# Designing a minibinder for primosomal replication protein N

The target is primosomal replication protein N from Burkholderiales, a protein that helps restart stalled bacterial DNA replication.

Target sequence: MNQVDLTACIAELSPLRYTPAGIPAINFILEHESEVLEAGISRQVKLTIKAVAFGTLAEQAVKLSLGKPFRFTGFLINARTSKGVVFHIQALHPTPQAEQVLNPI

The site is mostly a surface of strands and their adjoining loops. A 68-residue minibinder meets it with its second and third helices.

Starting binder: SSFRELQAEFARLFIKARAGGDVDLYELLALGAKIHRMAYDMGDSYALSEYHQYLEDVMEMIERRRNS

Computed backbone of the complex, before any changes:
Amino acid sequence: MNQVDLTACIAELSPLRYTPAGIPAINFILEHESEVLEAGISRQVKLTIKAVAFGTLAEQAVKLSLGKPFRFTGFLINARTSKGVVFHIQALHPTPQAEQVLNPI
Amino acid sequence: SSFRELQAEFARLFIKARAGGDVDLYELLALGAKIHRMAYDMGDSYALSEYHQYLEDVMEMIERRRNS
């Protein structure tokens, strides 16, 4: 099982482009911050990760606001041309904007 | 050819091309694009991701030959 569920803000969003197969594609830089409990100790977590989306999801993503949190689901894969991982997004979900970021429900 | 047979064919040619072998890179790109499109239409997210990266690699190989 390779499935990731991540709440993050979009720090950077590429222009929409098309692959040689004619499939829309978009690249993101996602930033995540949270506080987690690990072995009874509160720990600040910060993460910056590259992501990509295809198809109708890419077309939706080009319209998203930078700096607002969204929930992303997908999987991780190694980048072929660099050392690192890329988060391949399969779905994104409505922002807490309707629920207020300051009062998460 | 089945989706898996096309993938196997691409993999063989890609390895040969990366080693500097005699492969038509534009035909390799076309094969990779066909597989990438099939993966998208089938909802095979892993293959979609894999072939997105393969297509970028082949395009880079083409560019390197133009600049040499």

On the target, binder helix 2 lies against the loop carrying Pro20 and Ala21, flanked by Thr19 and Ile23. Helix 3 crosses the aromatic residues Phe54, Phe75 and His88 and reaches the loop carrying Arg80. All structures and outcomes here are computational predictions rather than measurements, so experiments might tell a different story.

## The Pro20 loop and the aromatic surface

Q: Trial 1 is H36Q, in helix 2. How does glutamine compare with histidine?

A: It ranks better and is carried forward. Binder His36 rests against target Thr19, Ala21 and Ile23. Gln36 stays against Ala21 and Ile23 and forms a hydrogen bond to Thr19, probably because a flexible amide reaches the hydroxyl more easily than a ring does. Next door, binder Arg37 trades its contact with Ile23 for a hydrogen bond to the Ala21 backbone.

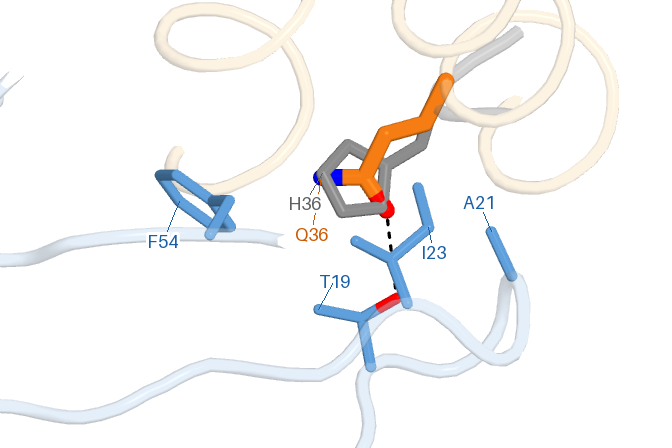
H36Q beside target Thr19, Ala21 and Ile23, with the old side chain in gray, the new one in orange and target residues in blue. Each close-up shows one of several predicted models, with close polar atoms joined by dashes; only those that persist from model to model count as bonds in the text.

Q: Trial 2 is S49N+L55D, both in helix 3. What follows?

A: The pair ranks far worse than the best design so far and is dropped. Binder Ser49 sits against target Phe75 and His88, hydrogen bonding to the latter, while Leu55 covers Pro20. The variant cannot be placed reliably on the target. Asparagine may crowd the aromatic rings, and aspartate is a poor partner for proline, but neither edit can be singled out.

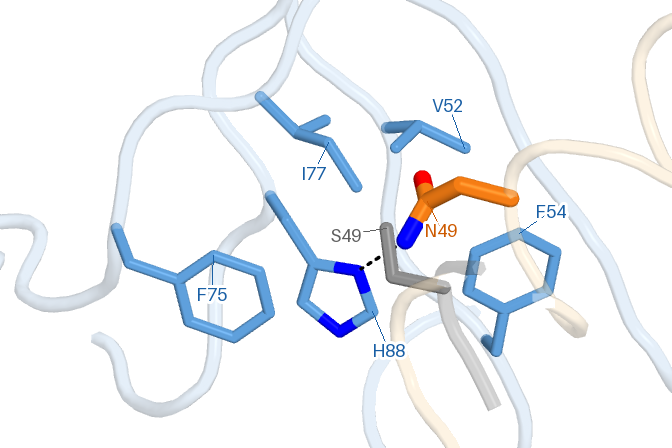
S49N among target Phe54, Phe75, Ile77 and His88.

Q: In trial 3, what does M59E do near the end of helix 3?

A: Predicted binding is essentially unchanged, and the edit is not kept. Binder Met59 leans on target Pro20, whereas Glu59 only grazes it. Binder Leu48 also loses touch with target His88. Both contacts seem to be dispensable.

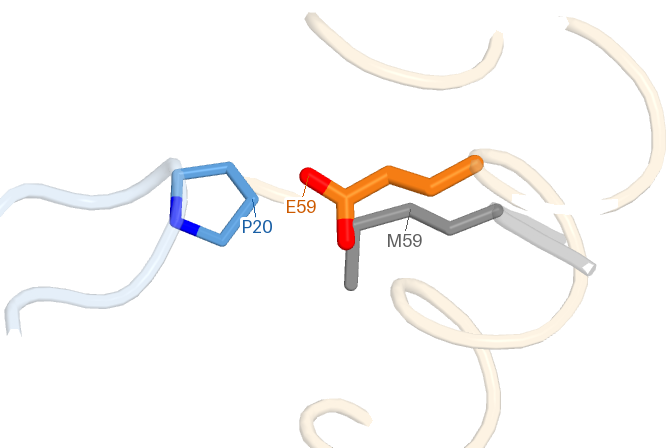
M59E next to target Pro20.

Q: Trial 4 puts a ring on helix 2 with R37F. How does it fare?

A: The calculation disfavors it, so arginine stays. Binder Arg37 hydrogen bonds to the backbone of target Ala21 and Gly22. Phenylalanine has no donor in its side chain and makes only glancing contact with Ala21 and Ile23, apparently too little to compensate.

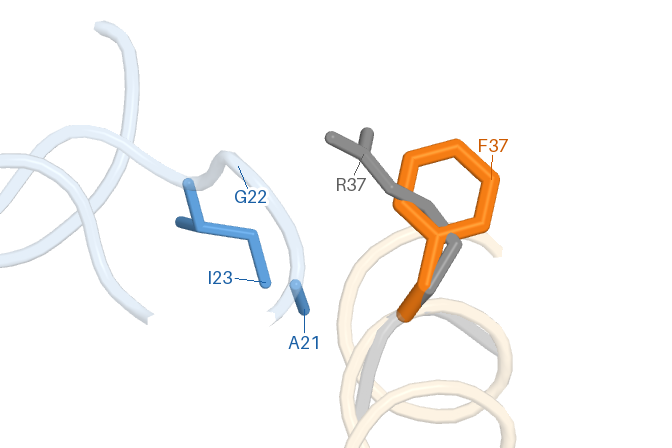
R37F beside target Ala21, Gly22 and Ile23.

## Around Arg80 and along helix 3

Q: Trial 5 lengthens an acidic side chain with D57E. What is the effect?

A: Predicted binding is improved, and Glu57 joins the best design so far. Both Asp57 and Glu57 of the binder lie against target Arg80 and form a salt bridge with it, so the contacts alone do not explain the gain. The extra methylene may allow a more comfortable geometry, and glutamate generally suits a helix better.

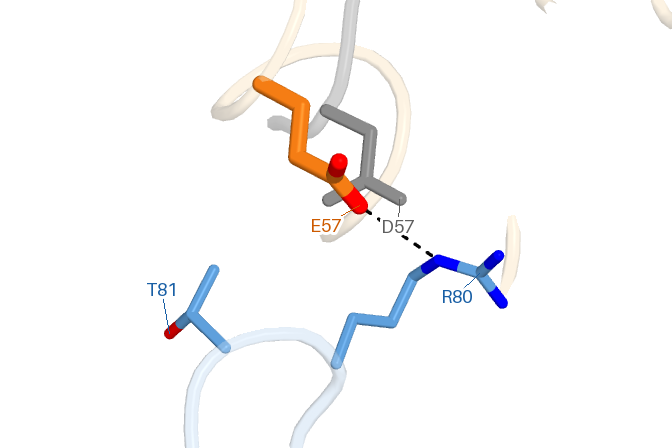
D57E near target Arg80 and Thr81.

Q: Trial 6 swaps that acid for an amide with E57Q. How does it compare?

A: It ranks worse, and Glu57 is retained. Binder Gln57 still touches target Arg80, but the salt bridge is gone. Since the two side chains are nearly the same size, the loss points to charge.

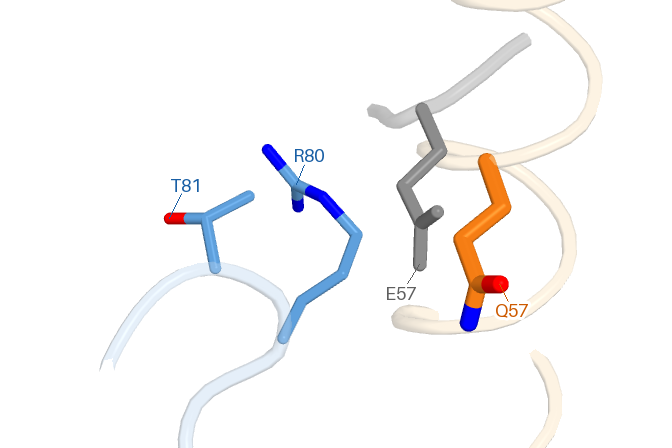
E57Q near target Arg80 and Thr81.

Q: Trial 7 combines L48G+H52R in helix 3. What happens?

A: The calculation strongly disfavors the pair, which is discarded. Binder Leu48 and His52 both cover target Phe54, and Leu48 also meets His88. With the edits, the model finds no dependable binding arrangement. Glycine removes a nonpolar side chain and can loosen a helix, while arginine brings charge to an aromatic surface. Either or both could be responsible.

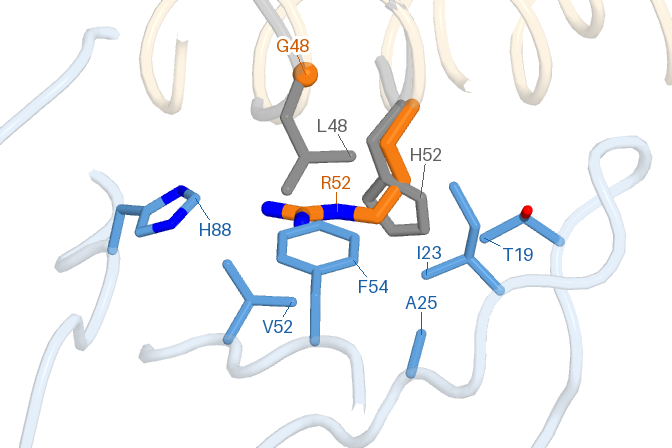
L48G+H52R laid onto the earlier design's pose, near target Val52, Phe54 and His88.

Q: Trial 8 makes a polar position hydrophobic with Q53L. What is the result?

A: Predicted binding is reduced, so Gln53 remains. This binder glutamine hydrogen bonds to the backbone of target Asn78 and Arg80. Leucine nestles against Ile77 and Arg80 but cannot make those bonds, and the salt bridge from binder Glu57 disappears too. A new hydrogen bond from binder Ser45 to target Gln90 evidently does not cover the loss.

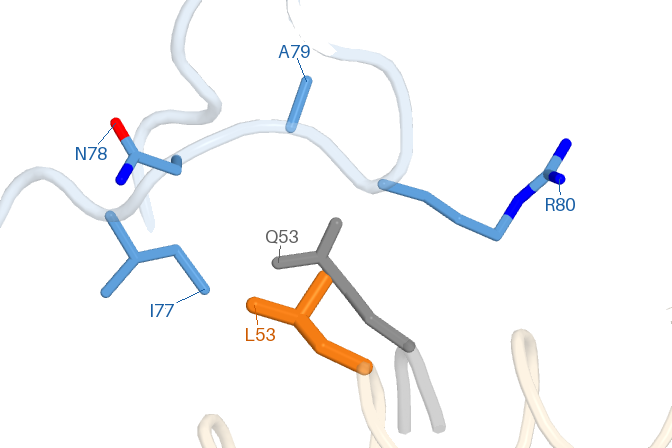
Q53L beside target Ile77, Asn78, Ala79 and Arg80.

## Helix 2 and the His88 contact

Q: Trial 9 is Q36V. How does a short, branched side chain do here?

A: Valine ranks worse and is not adopted. Binder Gln36 hydrogen bonds to target Thr19 and also touches Ala21 and Ile23, while Val36 reaches only Ala21. Together with the histidine result, this suggests that the position needs both length and a well-placed polar tip.

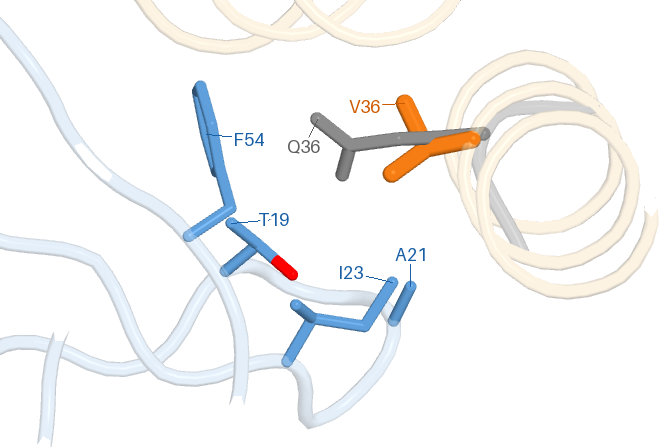
Q36V beside target Thr19, Ala21 and Ile23.

Q: Trial 10 removes a hydroxyl with S49A. What does that do?

A: The edit is favored by the calculation and is carried forward. Binder Ala49 keeps serine's contacts with target Phe75 and His88 while giving up the hydrogen bond to His88. That bond may not repay the cost of taking a hydroxyl out of water, and alanine is also the better helix former.

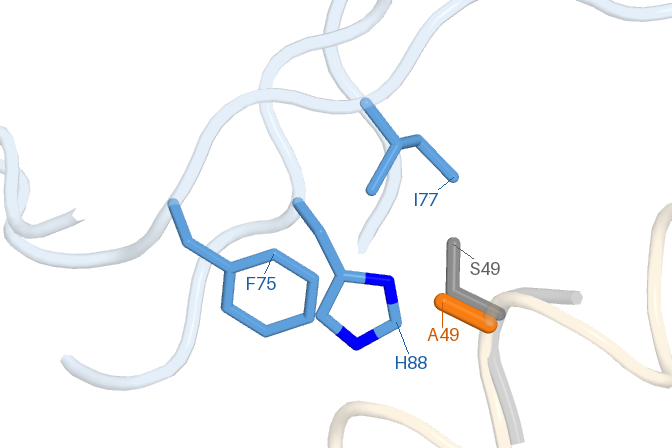
S49A against target Phe75, Ile77 and His88.

Q: Trial 11 enlarges a helix 2 side chain with A33M. How does it rank?

A: It ranks far worse, and alanine stays. Binder Ala33 fits against target Pro20 and Ala21, but Met33 touches only Pro20. The longer side chain probably keeps the helix from settling close to the loop. A hydrogen bond appears between binder His52 and target Arg17 without rescuing the design.

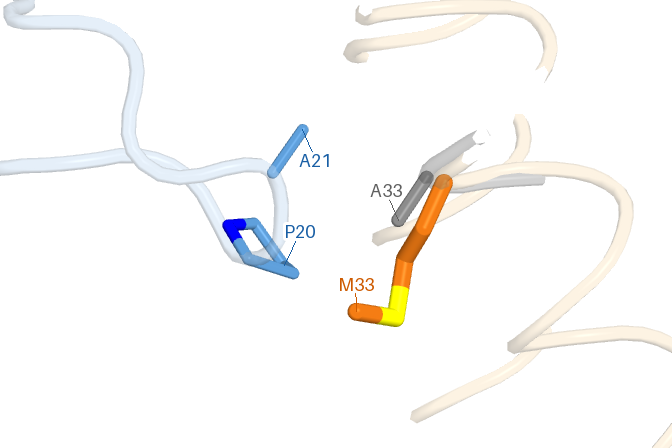
A33M beside target Pro20 and Ala21.

Q: Trial 12 exchanges one ring for another with Y40H. What comes of it?

A: Predicted binding is greatly reduced, and the edit is dropped. Binder Tyr40 spans target Ile23 and Gly55, whereas His40 meets only Ile23. Binder Gln53 also slips off target Ala79. Glycine leaves room for a broad ring to lie close, and histidine seems too small to use that space.

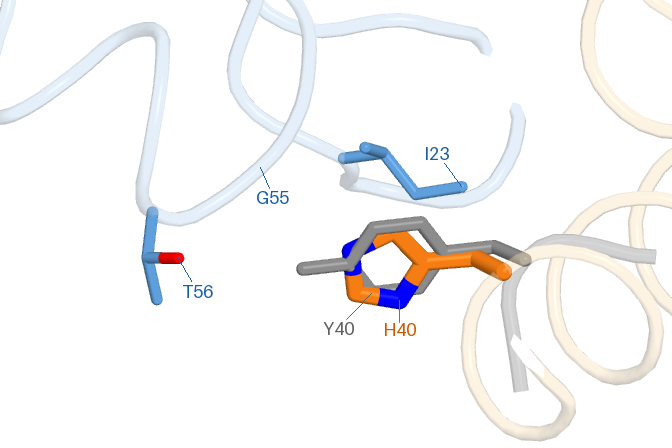
Y40H near target Ile23, Gly55 and Thr56.

## From Arg80 across to Pro20 and Phe54

Q: Trial 13 introduces two charges into helix 3 with Y54K+M59E. How do they fare?

A: The pair ranks better, and both edits enter the best design so far. Binder Tyr54 lies against target Arg80, but Lys54 has no lasting target contact, and Glu59 just brushes Pro20.

The surroundings of Arg80 rearrange. Binder Glu56 gains a salt bridge to it, and the like charge of binder Arg18 is no longer close. Binder Gln53 moves from target Ala79 to Ile77 and now bonds to Arg80 through its own backbone, in place of its bond to the Arg80 backbone. Removing tyrosine may free Arg80 to find better partners. M59E alone was neutral in an earlier design, which hints at Y54K, but that edit is never tested alone.

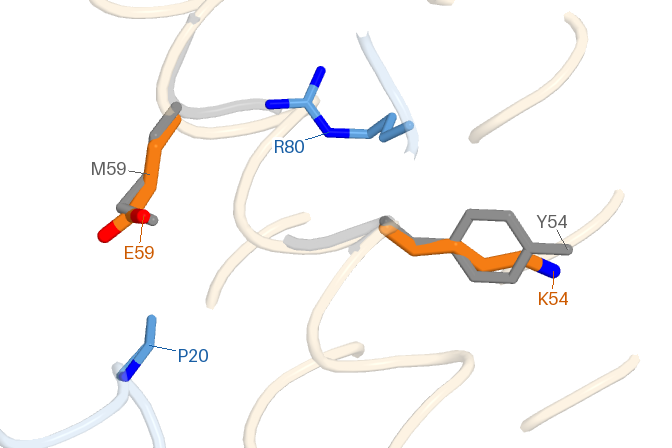
Y54K+M59E with target Pro20 and Arg80.

Q: Trial 14 restores a hydroxyl with A49S. What happens in this background?

A: Serine ranks worse, so Ala49 is kept. Binder Ser49 regains the hydrogen bond to target His88 but loses contact with Phe75, and binder Gln53 leaves target Ile77. This agrees with trial 10: a small nonpolar side chain seems to suit the spot more than a hydrogen bond does.

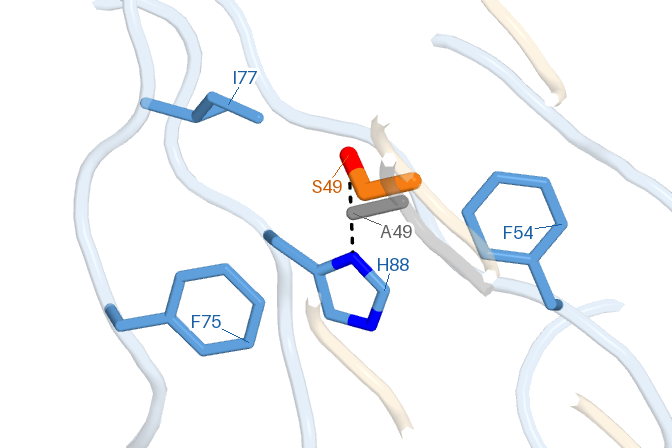
A49S among target Phe54, Phe75, Ile77 and His88.

Q: Trial 15 is A33D+L55V, with one edit on each contacting helix. What is the outcome?

A: The pair is strongly disfavored by the calculation and is discarded. Binder Asp33 keeps target Pro20 but loses Ala21, and the shorter Val55 no longer holds Leu55's contact with Pro20. Binder Leu29 and Gln36 lose contact with Pro20 and Ala21 respectively, and the bond from the Gln53 backbone to target Arg80 disappears. The nonpolar cradle around the loop seems to come apart, though the share of each edit is unknown.

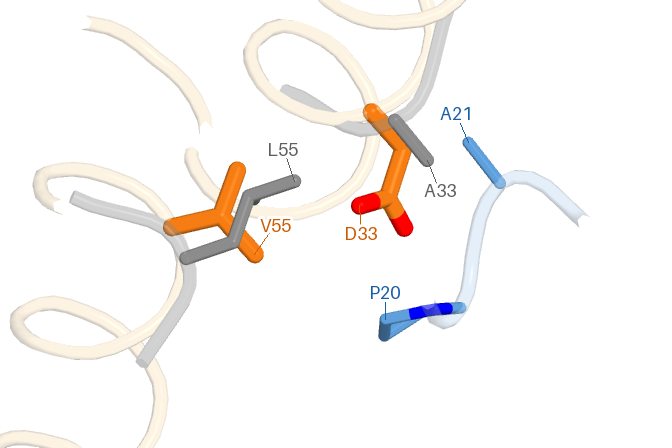
A33D+L55V around target Pro20 and Ala21.

Q: Trial 16 is H52F, in helix 3. How does phenylalanine compare with histidine?

A: The two rank about the same, and His52 stays. Binder His52 touches target Phe54 and hydrogen bonds to Arg17. Phe52 gives up that bond but spreads across target Thr19, Val52 and Phe54, so the gain and loss plausibly cancel.

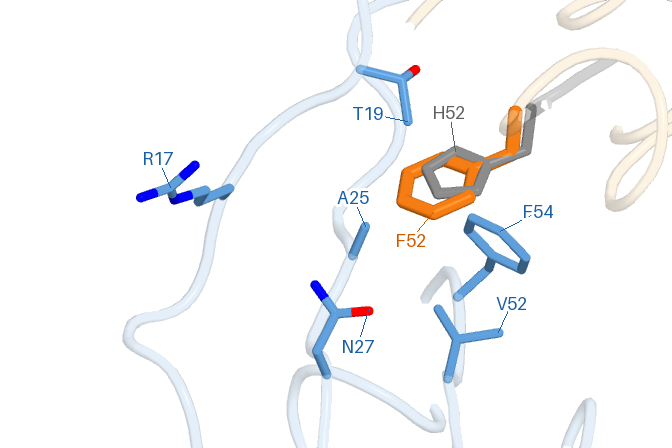
H52F among target Arg17, Thr19, Val52 and Phe54.

## What the target wants from a binder

The overall best design comes from trial 13 and carries H36Q+S49A+Y54K+D57E+M59E. It ranks far better than the start, and its interface is predicted with confidence.

Final binder: SSFRELQAEFARLFIKARAGGDVDLYELLALGAKIQRMAYDMGDSYALAEYHQKLEEVEEMIERRRNS

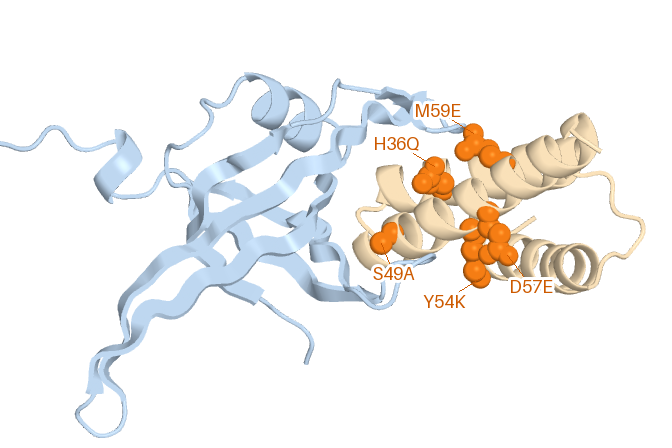
The final complex, with the target in pale blue, the binder in pale orange and side chains that differ from the start as orange spheres.

At the target's Pro20 loop, the predictions favor a close fit from binder Ala33, with Leu29 and Leu55 alongside. They also favor Gln36 bonding to target Thr19, Arg37 bonding to the loop backbone, and the broad ring of Tyr40 over target Ile23 and Gly55. Binder position 59 tolerates either methionine or glutamate.

On the aromatic surface, they favor small, nonpolar Ala49 against target Phe75 and His88. Target Phe54 is covered by binder Leu48 and a ring at position 52, where histidine and phenylalanine do about equally well.

Near target Arg80, they favor binder Gln53 for its hydrogen bonds and glutamate at position 57. In the final model, Glu57 rests against Arg80 while binder Glu56 and Glu60 supply the salt bridges, and position 54 need not touch the target.

The predictions argue against bulk at binder position 33, a smaller ring at 40, a hydroxyl at 49, removing the charge at 57, and hydrophobic replacements for the hydrogen-bonding side chains at 36, 37 and 53.